# Side-chain swaps in an antibody Fv against pseudoazurin

The binder covered a loop-rich surface of pseudoazurin, a protein from Pseudomonadota, where methionines, prolines and tyrosines lay among a few charged side chains. All structures and binding effects here were computed, and none was measured.

Target sequence: MTLIQKTLLALTASCCLSPPVLAAEHVVRMLNAGDGGSMIFEPAFVHARPGDTVRFEPANTGHYVRSLATPAGVAPWNSQEDQPYAATLDQPGLYFYVCPPHLMMGMIGLIQVGEASNRDAVSEIMKSSKGRMYSNSQRVDELLGQVR

Starting Fv: VH: DVQLQESGPSLVKPSQTLSLTCSVTGDSITNDYWSWIRKFPGNRLEYMGYVLDEDDTEYNPSLKSRISITRDTSKNQYYLDLNSVTTEDTATYYCANGIPTYWGQGTLVTVSA VL: DIVLTQSPATLSVTPGNSVSLSCRASQSIDELLHWYQQKSHESPRLLIKYANKLLSGIPSRFSGSGSGTDFTLSINSVETEDFGMYFCQQLYEFPPTFGGGTKLEIK

Here is the predicted structure of the unmutated complex.
Amino acid sequence: MTLIQKTLLALTASCCLSPPVLAAEHVVRMLNAGDGGSMIFEPAFVHARPGDTVRFEPANTGHYVRSLATPAGVAPWNSQEDQPYAATLDQPGLYFYVCPPHLMMGMIGLIQVGEASNRDAVSEIMKSSKGRMYSNSQRVDELLGQVR
Amino acid sequence: DVQLQESGPSLVKPSQTLSLTCSVTGDSITNDYWSWIRKFPGNRLEYMGYVLDEDDTEYNPSLKSRISITRDTSKNQYYLDLNSVTTEDTATYYCANGIPTYWGQGTLVTVSA
Amino acid sequence: DIVLTQSPATLSVTPGNSVSLSCRASQSIDELLHWYQQKSHESPRLLIKYANKLLSGIPSRFSGSGSGTDFTLSINSVETEDFGMYFCQQLYEFPPTFGGGTKLEIK
Repeated sequence: MTLIQKTLLALTASCCLSPPVLAAEHVVRMLNAGDGGSMIFEPAFVHARPGDTVRFEPANTGHYVRSLATPAGVAPWNSQEDQPYAATLDQPGLYFYVCPPHLMMGMIGLIQVGEASNRDAVSEIMKSSKGRMYSNSQRVDELLGQVR
Repeated sequence: DVQLQESGPSLVKPSQTLSLTCSVTGDSITNDYWSWIRKFPGNRLEYMGYVLDEDDTEYNPSLKSRISITRDTSKNQYYLDLNSVTTEDTATYYCANGIPTYWGQGTLVTVSA
Repeated sequence: DIVLTQSPATLSVTPGNSVSLSCRASQSIDELLHWYQQKSHESPRLLIKYANKLLSGIPSRFSGSGSGTDFTLSINSVETEDFGMYFCQQLYEFPPTFGGGTKLEIK
């Protein structure tokens, strides 16, 4: 190989290296009222890729986030009331979470990261959570209907 | 600092409607949801319900046929209407935020002929 | 409705001694329990959120513990200002019910 051929091969290899895919950040607001009704995570459903992050922002007082179901190997989420919270979404699957004092009002959310391989297990937990919802229990079915 | 103050009659006759006002200062009522809680003689507390906005209220099932909680954002006030009262509705009525954190001072309402 | 049973109904204590107040839920409520204090002629005051989170400005002699069905409010070295009523409240399901209260009084 000539010096020019090695330089062209190096440039070709460099051109085949896409810029690193930057992790997307998904912002989820915690609200007393939003487009989807009262006591809501907005957006309530997030479709993400492995390596993305989610950031929960309290827009009103009295909210925090707790995971009720996550993919295997994911540390449970349990944030502090009125504090922003961020998590990495490294594991594919469904992440089901609530605002604990407002689960009785249907304050739930769902993140799908890649393939929903844990769908059956998470679906059972979400359906059992309907028994704690005095209002907005239809959100369980609406969220599950968005799983791809 | 959020402050809540109840106002309304201290005496109501049986079968009438008990109507109370809560005046909120130090924050806009659009920034939270707002509840009524009552304490009966003998220290039993009952969460009566809340209002978030005109289409978003929830009431204790024990009261659902008789209770209405509404708000007026222009006055920064919210209201309790309890219909068809009896002597068993004699209590100290508190307005409060949410579940709650802040409470009003309370107003004693006696239901008596 | 979830029933919260507080015991004892009345607790007489000499200032300086320590006490524990019990709240039991009729079903598991996780840690979703608040504690309130109400002194004579005052509105209730929130002391503890979520079983064990002491609010800012509340004296450190107050603490909370428990999860599931059994919860305890502890007051280490009771002071004269601590006498009054204590209520627990669950936030697990609507309506968010209260316990019947414990009266803390001077012996």

H: and L: mark the binder's heavy and light chains, and target residues have no prefix. Numbering runs sequentially along each chain, without an antibody scheme.

At the start, the heavy chain covered S38, M39, H102, M105 and Y134, while the light chain met Y64, R66, E81, P100, P101, M104 and R132. Each design was built on and compared with the reference, the best design up to that point.

## Design 1

L:Y50→L / L:F94→L was predicted to diminish binding sharply. In CDR-L2, the tyrosine had packed against Y64, E81 and P101 and hydrogen-bonded to E81. Leucine lost that bond and the P101 contact, while L:L94 still reached M104 and Y134. New polar contacts elsewhere did not compensate. Losing the tyrosine was a plausible cause, though neither swap was isolated.

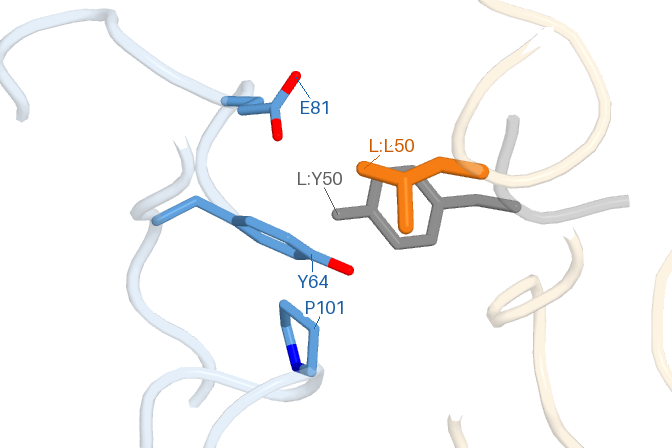
L:Y50→L near Y64, E81 and P101, with the old side chain gray, the new one orange and target residues blue. Dashes in these pictures mark polar contacts in a single prediction; the text follows the consensus of the predictions, so the two can differ.

## Design 2

With H:N31→S / H:D32→N, predicted binding was essentially unchanged. Both CDR-H1 positions had only grazed the target near N32. The serine gained a backbone hydrogen bond to N32, apparently worth little at this edge, and the starting design remained the reference.

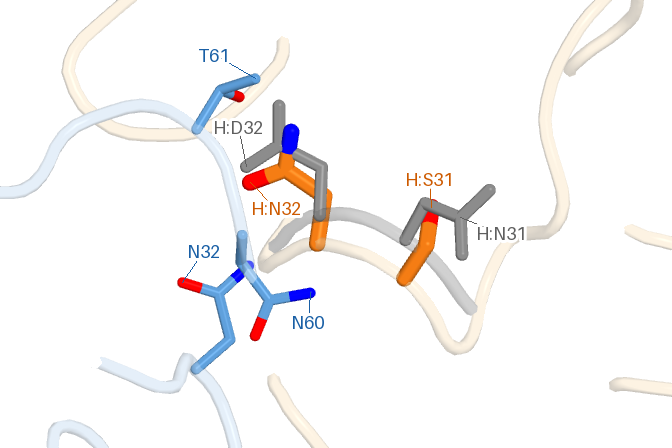
H:N31→S / H:D32→N beside N32, N60 and T61.

## Design 3

H:E58→W / L:Y92→Q made the Fv much less likely to bind, by the model. Tryptophan in CDR-H2 lay against Y134, as glutamate had. In CDR-L3, glutamine hydrogen-bonded to R132 but lost the tyrosine's packing. Aromatic rings pair well with arginine's flat, charged end, so that loss may have mattered, as may the tryptophan's bulk.

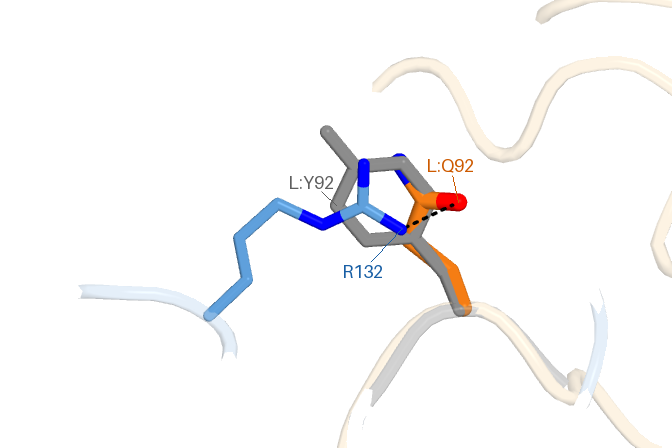
L:Y92→Q next to R132.

## Design 4

Predicted binding improved with L:Y92→F / L:E93→L. Phenylalanine preserved both the packing and the backbone hydrogen bond with R132, without needing a hydroxyl. L:E93 had merely brushed M104, whereas leucine rested against R132. A less polar CDR-L3 may have suited this methionine-flanked patch, although the swaps were not separated. This design became the reference.

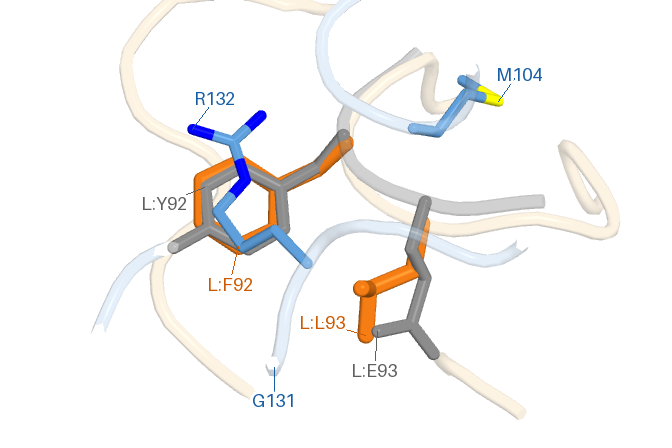
L:Y92→F / L:E93→L near M104, G131 and R132.

## Design 5

H:D56→L / L:E31→D was predicted to boost binding. The shorter acid in CDR-L1 kept the salt bridge to R66. In CDR-H2, leucine gave up a hydrogen bond to S38 and only skimmed it, while nearby H:E58 gained one to S135. These contacts did not clearly explain the gain. Both swaps were carried into the new reference.

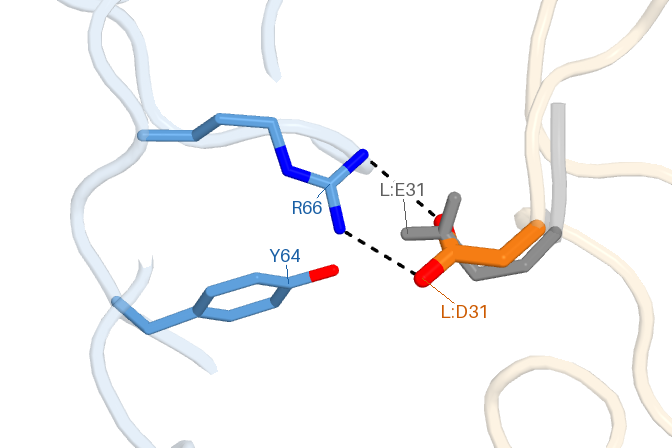
L:E31→D beside Y64 and R66.

## Design 6

After L:L91→Y / L:L93→V, the Fv was less likely to bind, by the model. Tyrosine kept the P101 contact and added M104, while the smaller valine only grazed M104 and R132. The ring may have crowded CDR-L3, or valine may have fitted less well. The reference was retained.

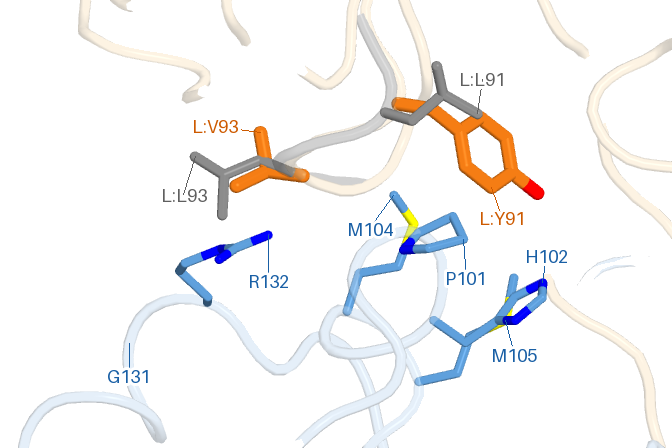
L:L91→Y / L:L93→V among P101, H102, M104, M105 and R132.

## Design 7

H:Y33→L / H:I99→F left predicted binding about level. In CDR-H1, leucine lost the tyrosine's hydrogen bond to H102 and most of its contact with M39. In CDR-H3, phenylalanine settled against M104 and M105, where isoleucine had made little contact. Methionine packs well with rings, so a gain may have offset a loss. Neither swap was kept.

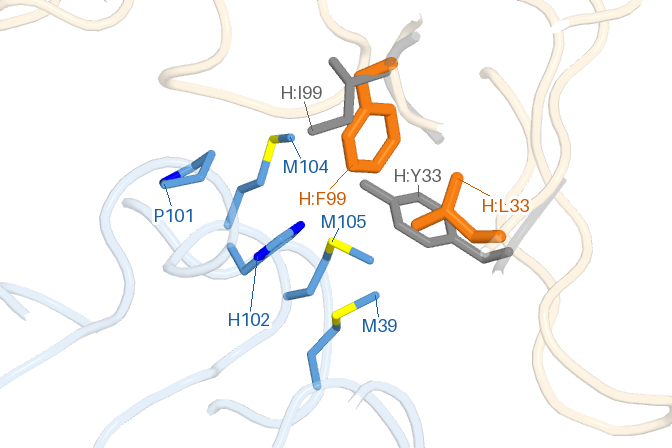
H:Y33→L / H:I99→F near M39, H102, M104 and M105.

## Design 8

Predicted binding showed no real change with H:N31→S / H:Y59→M. H:S31 stayed at the fringe, near N32 and N60. Methionine in CDR-H2 kept the hydrogen bond to Y134, which used the backbone and so presumably needed no particular side chain. The reference stood.

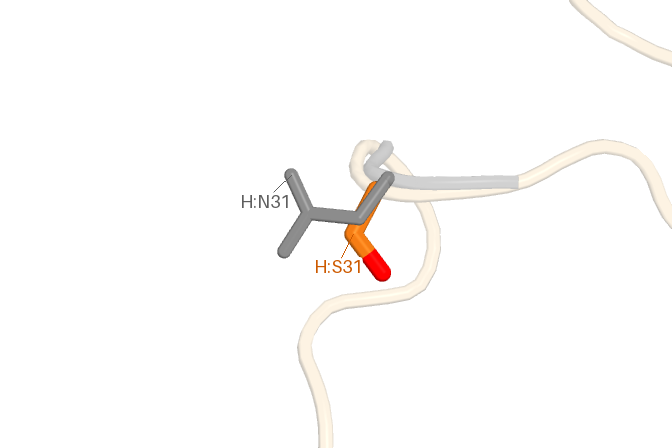
Close-up of H:N31→S, with no target residue near enough to draw.

## Design 9

H:L56→I / L:L93→P greatly reduced predicted binding. The leucines had brushed S38 and packed against R132, respectively, but the variant could not be placed reliably, so its contacts were unknown. Proline restricts the backbone and may have distorted CDR-L3 next to the bond from L:F92 to R132.

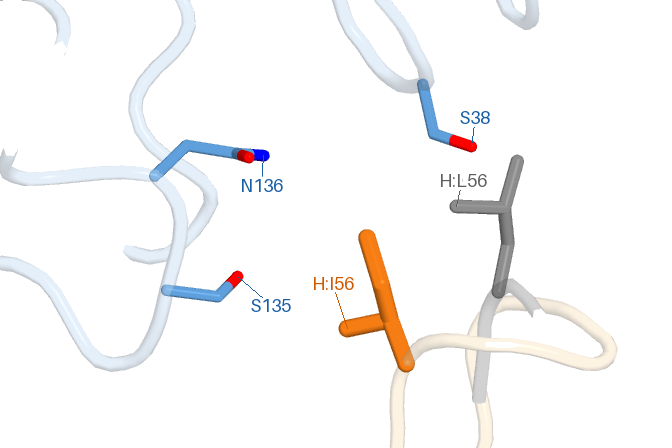
H:L56→I near S38, S135 and N136.

## Design 10

The pair H:Y33→T / L:F92→Q was predicted to diminish binding heavily. Threonine still met M39 but lost the H102 hydrogen bond. Glutamine lost both the packing and the backbone bond with R132. New contacts from H:I99 to M104 and M105 did not compensate. With design 3, this suggested that L:92 needed a ring, though both glutamine variants carried another swap.

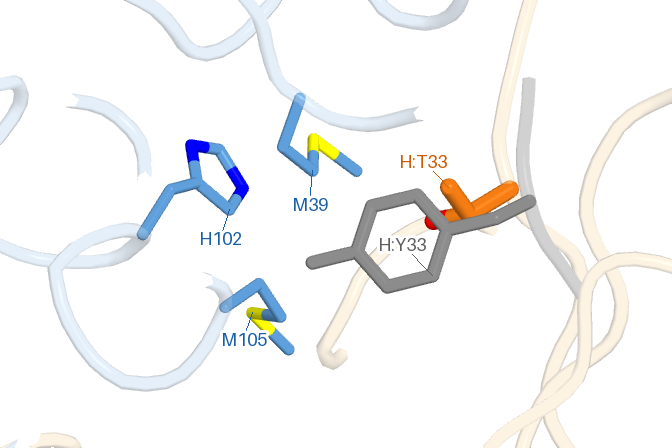
H:Y33→T beside M39, H102 and M105.

## Design 11

By the model, L:D31→L / L:L32→F made binding far less likely. The Fv adopted a different pose, with no salt bridge from L:31 to R66. L:L32 had packed on P100 and P101, whereas phenylalanine lay against S38 and M105. Lost charge, added bulk or both may have dislodged CDR-L1.

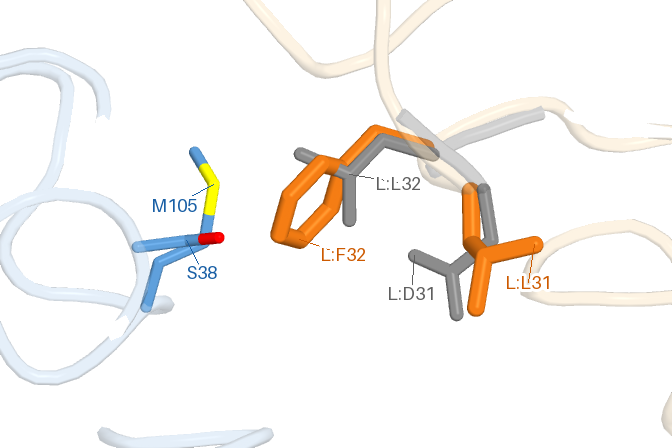
L:D31→L / L:L32→F with S38 and M105, the old binder laid onto the new pose.

## Design 12

Predicted binding fell steeply with H:E58→D / L:D31→N. The pose shifted, and H:D58 hydrogen-bonded to Y64 instead of meeting Y134 and S135. L:N31 had no steady partner, and L:L32 and L:L91 lost P101. Asparagine resembles aspartate without the charge, which suggested that R66 favored an acid, but shortening H:58 could also have been responsible.

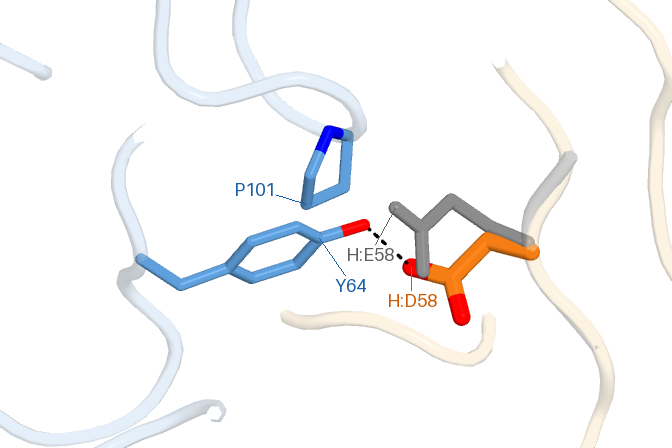
H:E58→D with Y64 and P101, the old binder laid onto the new pose.

## Design 13

H:N31→S / L:L93→I had no clear effect on predicted binding. The serine again sat loosely near N32 and N60. Isoleucine lost leucine's packing on R132 and only grazed M104, so that packing appeared dispensable. The reference did not change.

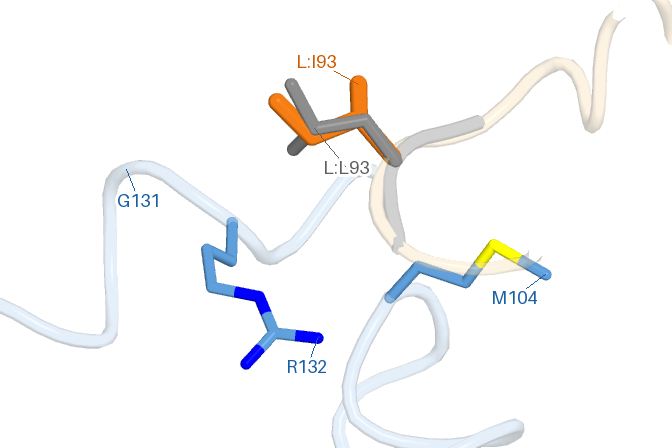
L:L93→I near M104, G131 and R132.

## Design 14

L:L32→I / L:K53→A was predicted to diminish binding substantially. Isoleucine held P100 but lost P101, while L:L91 gained M104. Position L:53 in CDR-L2 had no steady target contact before or after. Branching closer to the backbone may have spoiled the fit of L:32 over the prolines, though an indirect role for the lysine remained possible.

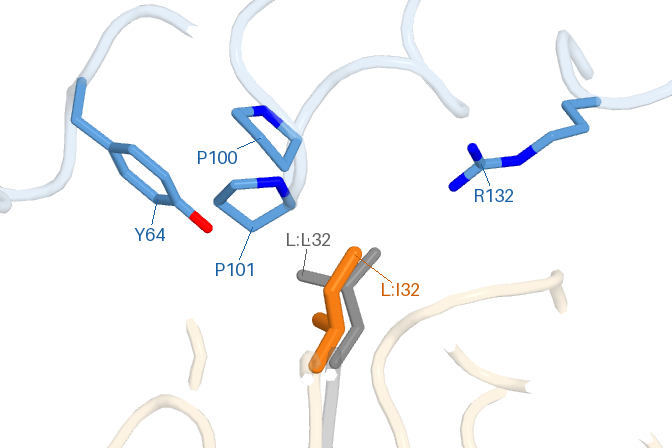
L:L32→I among Y64, P100, P101 and R132.

## Design 15

Predicted binding was reduced by L:Y50→H / L:L93→I. Histidine kept Y64, P101 and the hydrogen bond to E81, but no longer packed against E81. Isoleucine again left R132. Since design 13 had tolerated that isoleucine, the smaller ring at L:50 was the likelier cause.

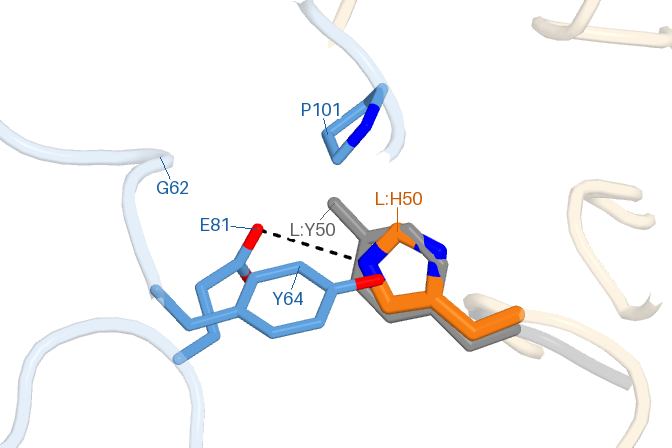
L:Y50→H beside G62, Y64, E81 and P101.

## Design 16

With L:D31→Q / L:Y50→I, the Fv was far less likely to bind, by the model. No dependable pose emerged, so new contacts could not be assigned. The swaps removed both the charge facing R66 and the ring spanning Y64, E81 and P101, and either loss could have contributed.

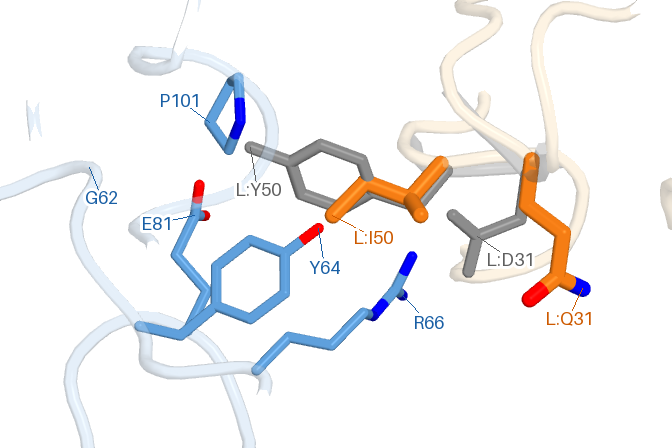
L:D31→Q / L:Y50→I laid onto the earlier design's pose, with Y64, R66, E81 and P101.

## Design 17

H:Y50→L / H:L56→V left predicted binding much as it was. Within CDR-H2, leucine loosened the tyrosine's contact with M105, while valine packed more closely on S38. Either both positions were tolerant or the effects cancelled. Neither swap was adopted.

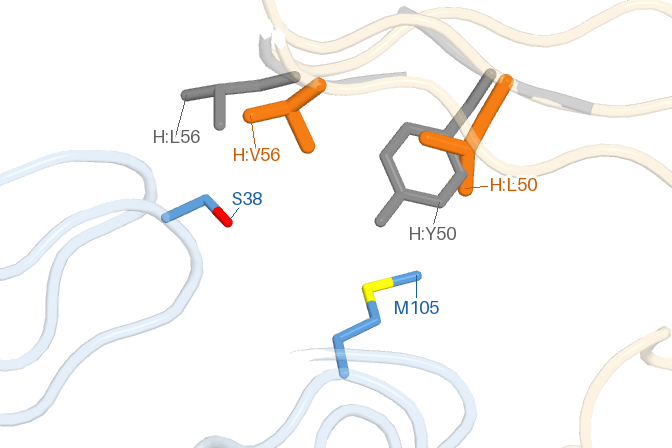
H:Y50→L / H:L56→V near S38 and M105.

## The best design and what the target favored

Design 5 was best overall, with a confidently modelled interface and improved predicted binding over the start. It carried H:D56→L / L:E31→D / L:Y92→F / L:E93→L.

Final Fv: VH: DVQLQESGPSLVKPSQTLSLTCSVTGDSITNDYWSWIRKFPGNRLEYMGYVLDEDLTEYNPSLKSRISITRDTSKNQYYLDLNSVTTEDTATYYCANGIPTYWGQGTLVTVSA VL: DIVLTQSPATLSVTPGNSVSLSCRASQSIDDLLHWYQQKSHESPRLLIKYANKLLSGIPSRFSGSGSGTDFTLSINSVETEDFGMYFCQQLFLFPPTFGGGTKLEIK

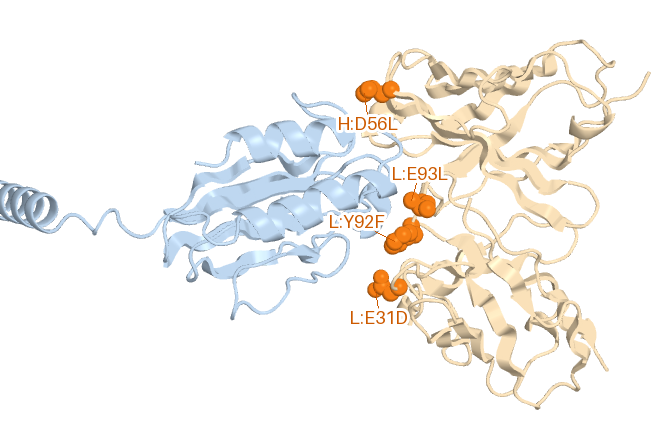
The final complex, with the target pale blue, the binder pale orange and side chains changed from the start as orange spheres.

Because swaps came in pairs, the preferences at single positions were inferred. The predictions favored an acid at L:31 facing R66, leucine at L:32 over P100 and P101, tyrosine at L:50 across Y64, E81 and P101, and an aromatic ring at L:92 against R132. Leucine or isoleucine suited L:93. The best design also kept L:L91 on P101, L:F94 on M104 and Y134, H:E58 on Y134 and S135, and H:Y33 on M39 and H102, with salt bridges from L:D30 to R132 and L:K49 to E81.

H:31, H:32, H:50 and H:59 appeared more permissive, and H:56 accepted leucine or valine. The predictions argued against neutralizing L:31, reshaping L:32, shrinking L:50, resizing H:58, or placing glutamine at L:92 or proline at L:93.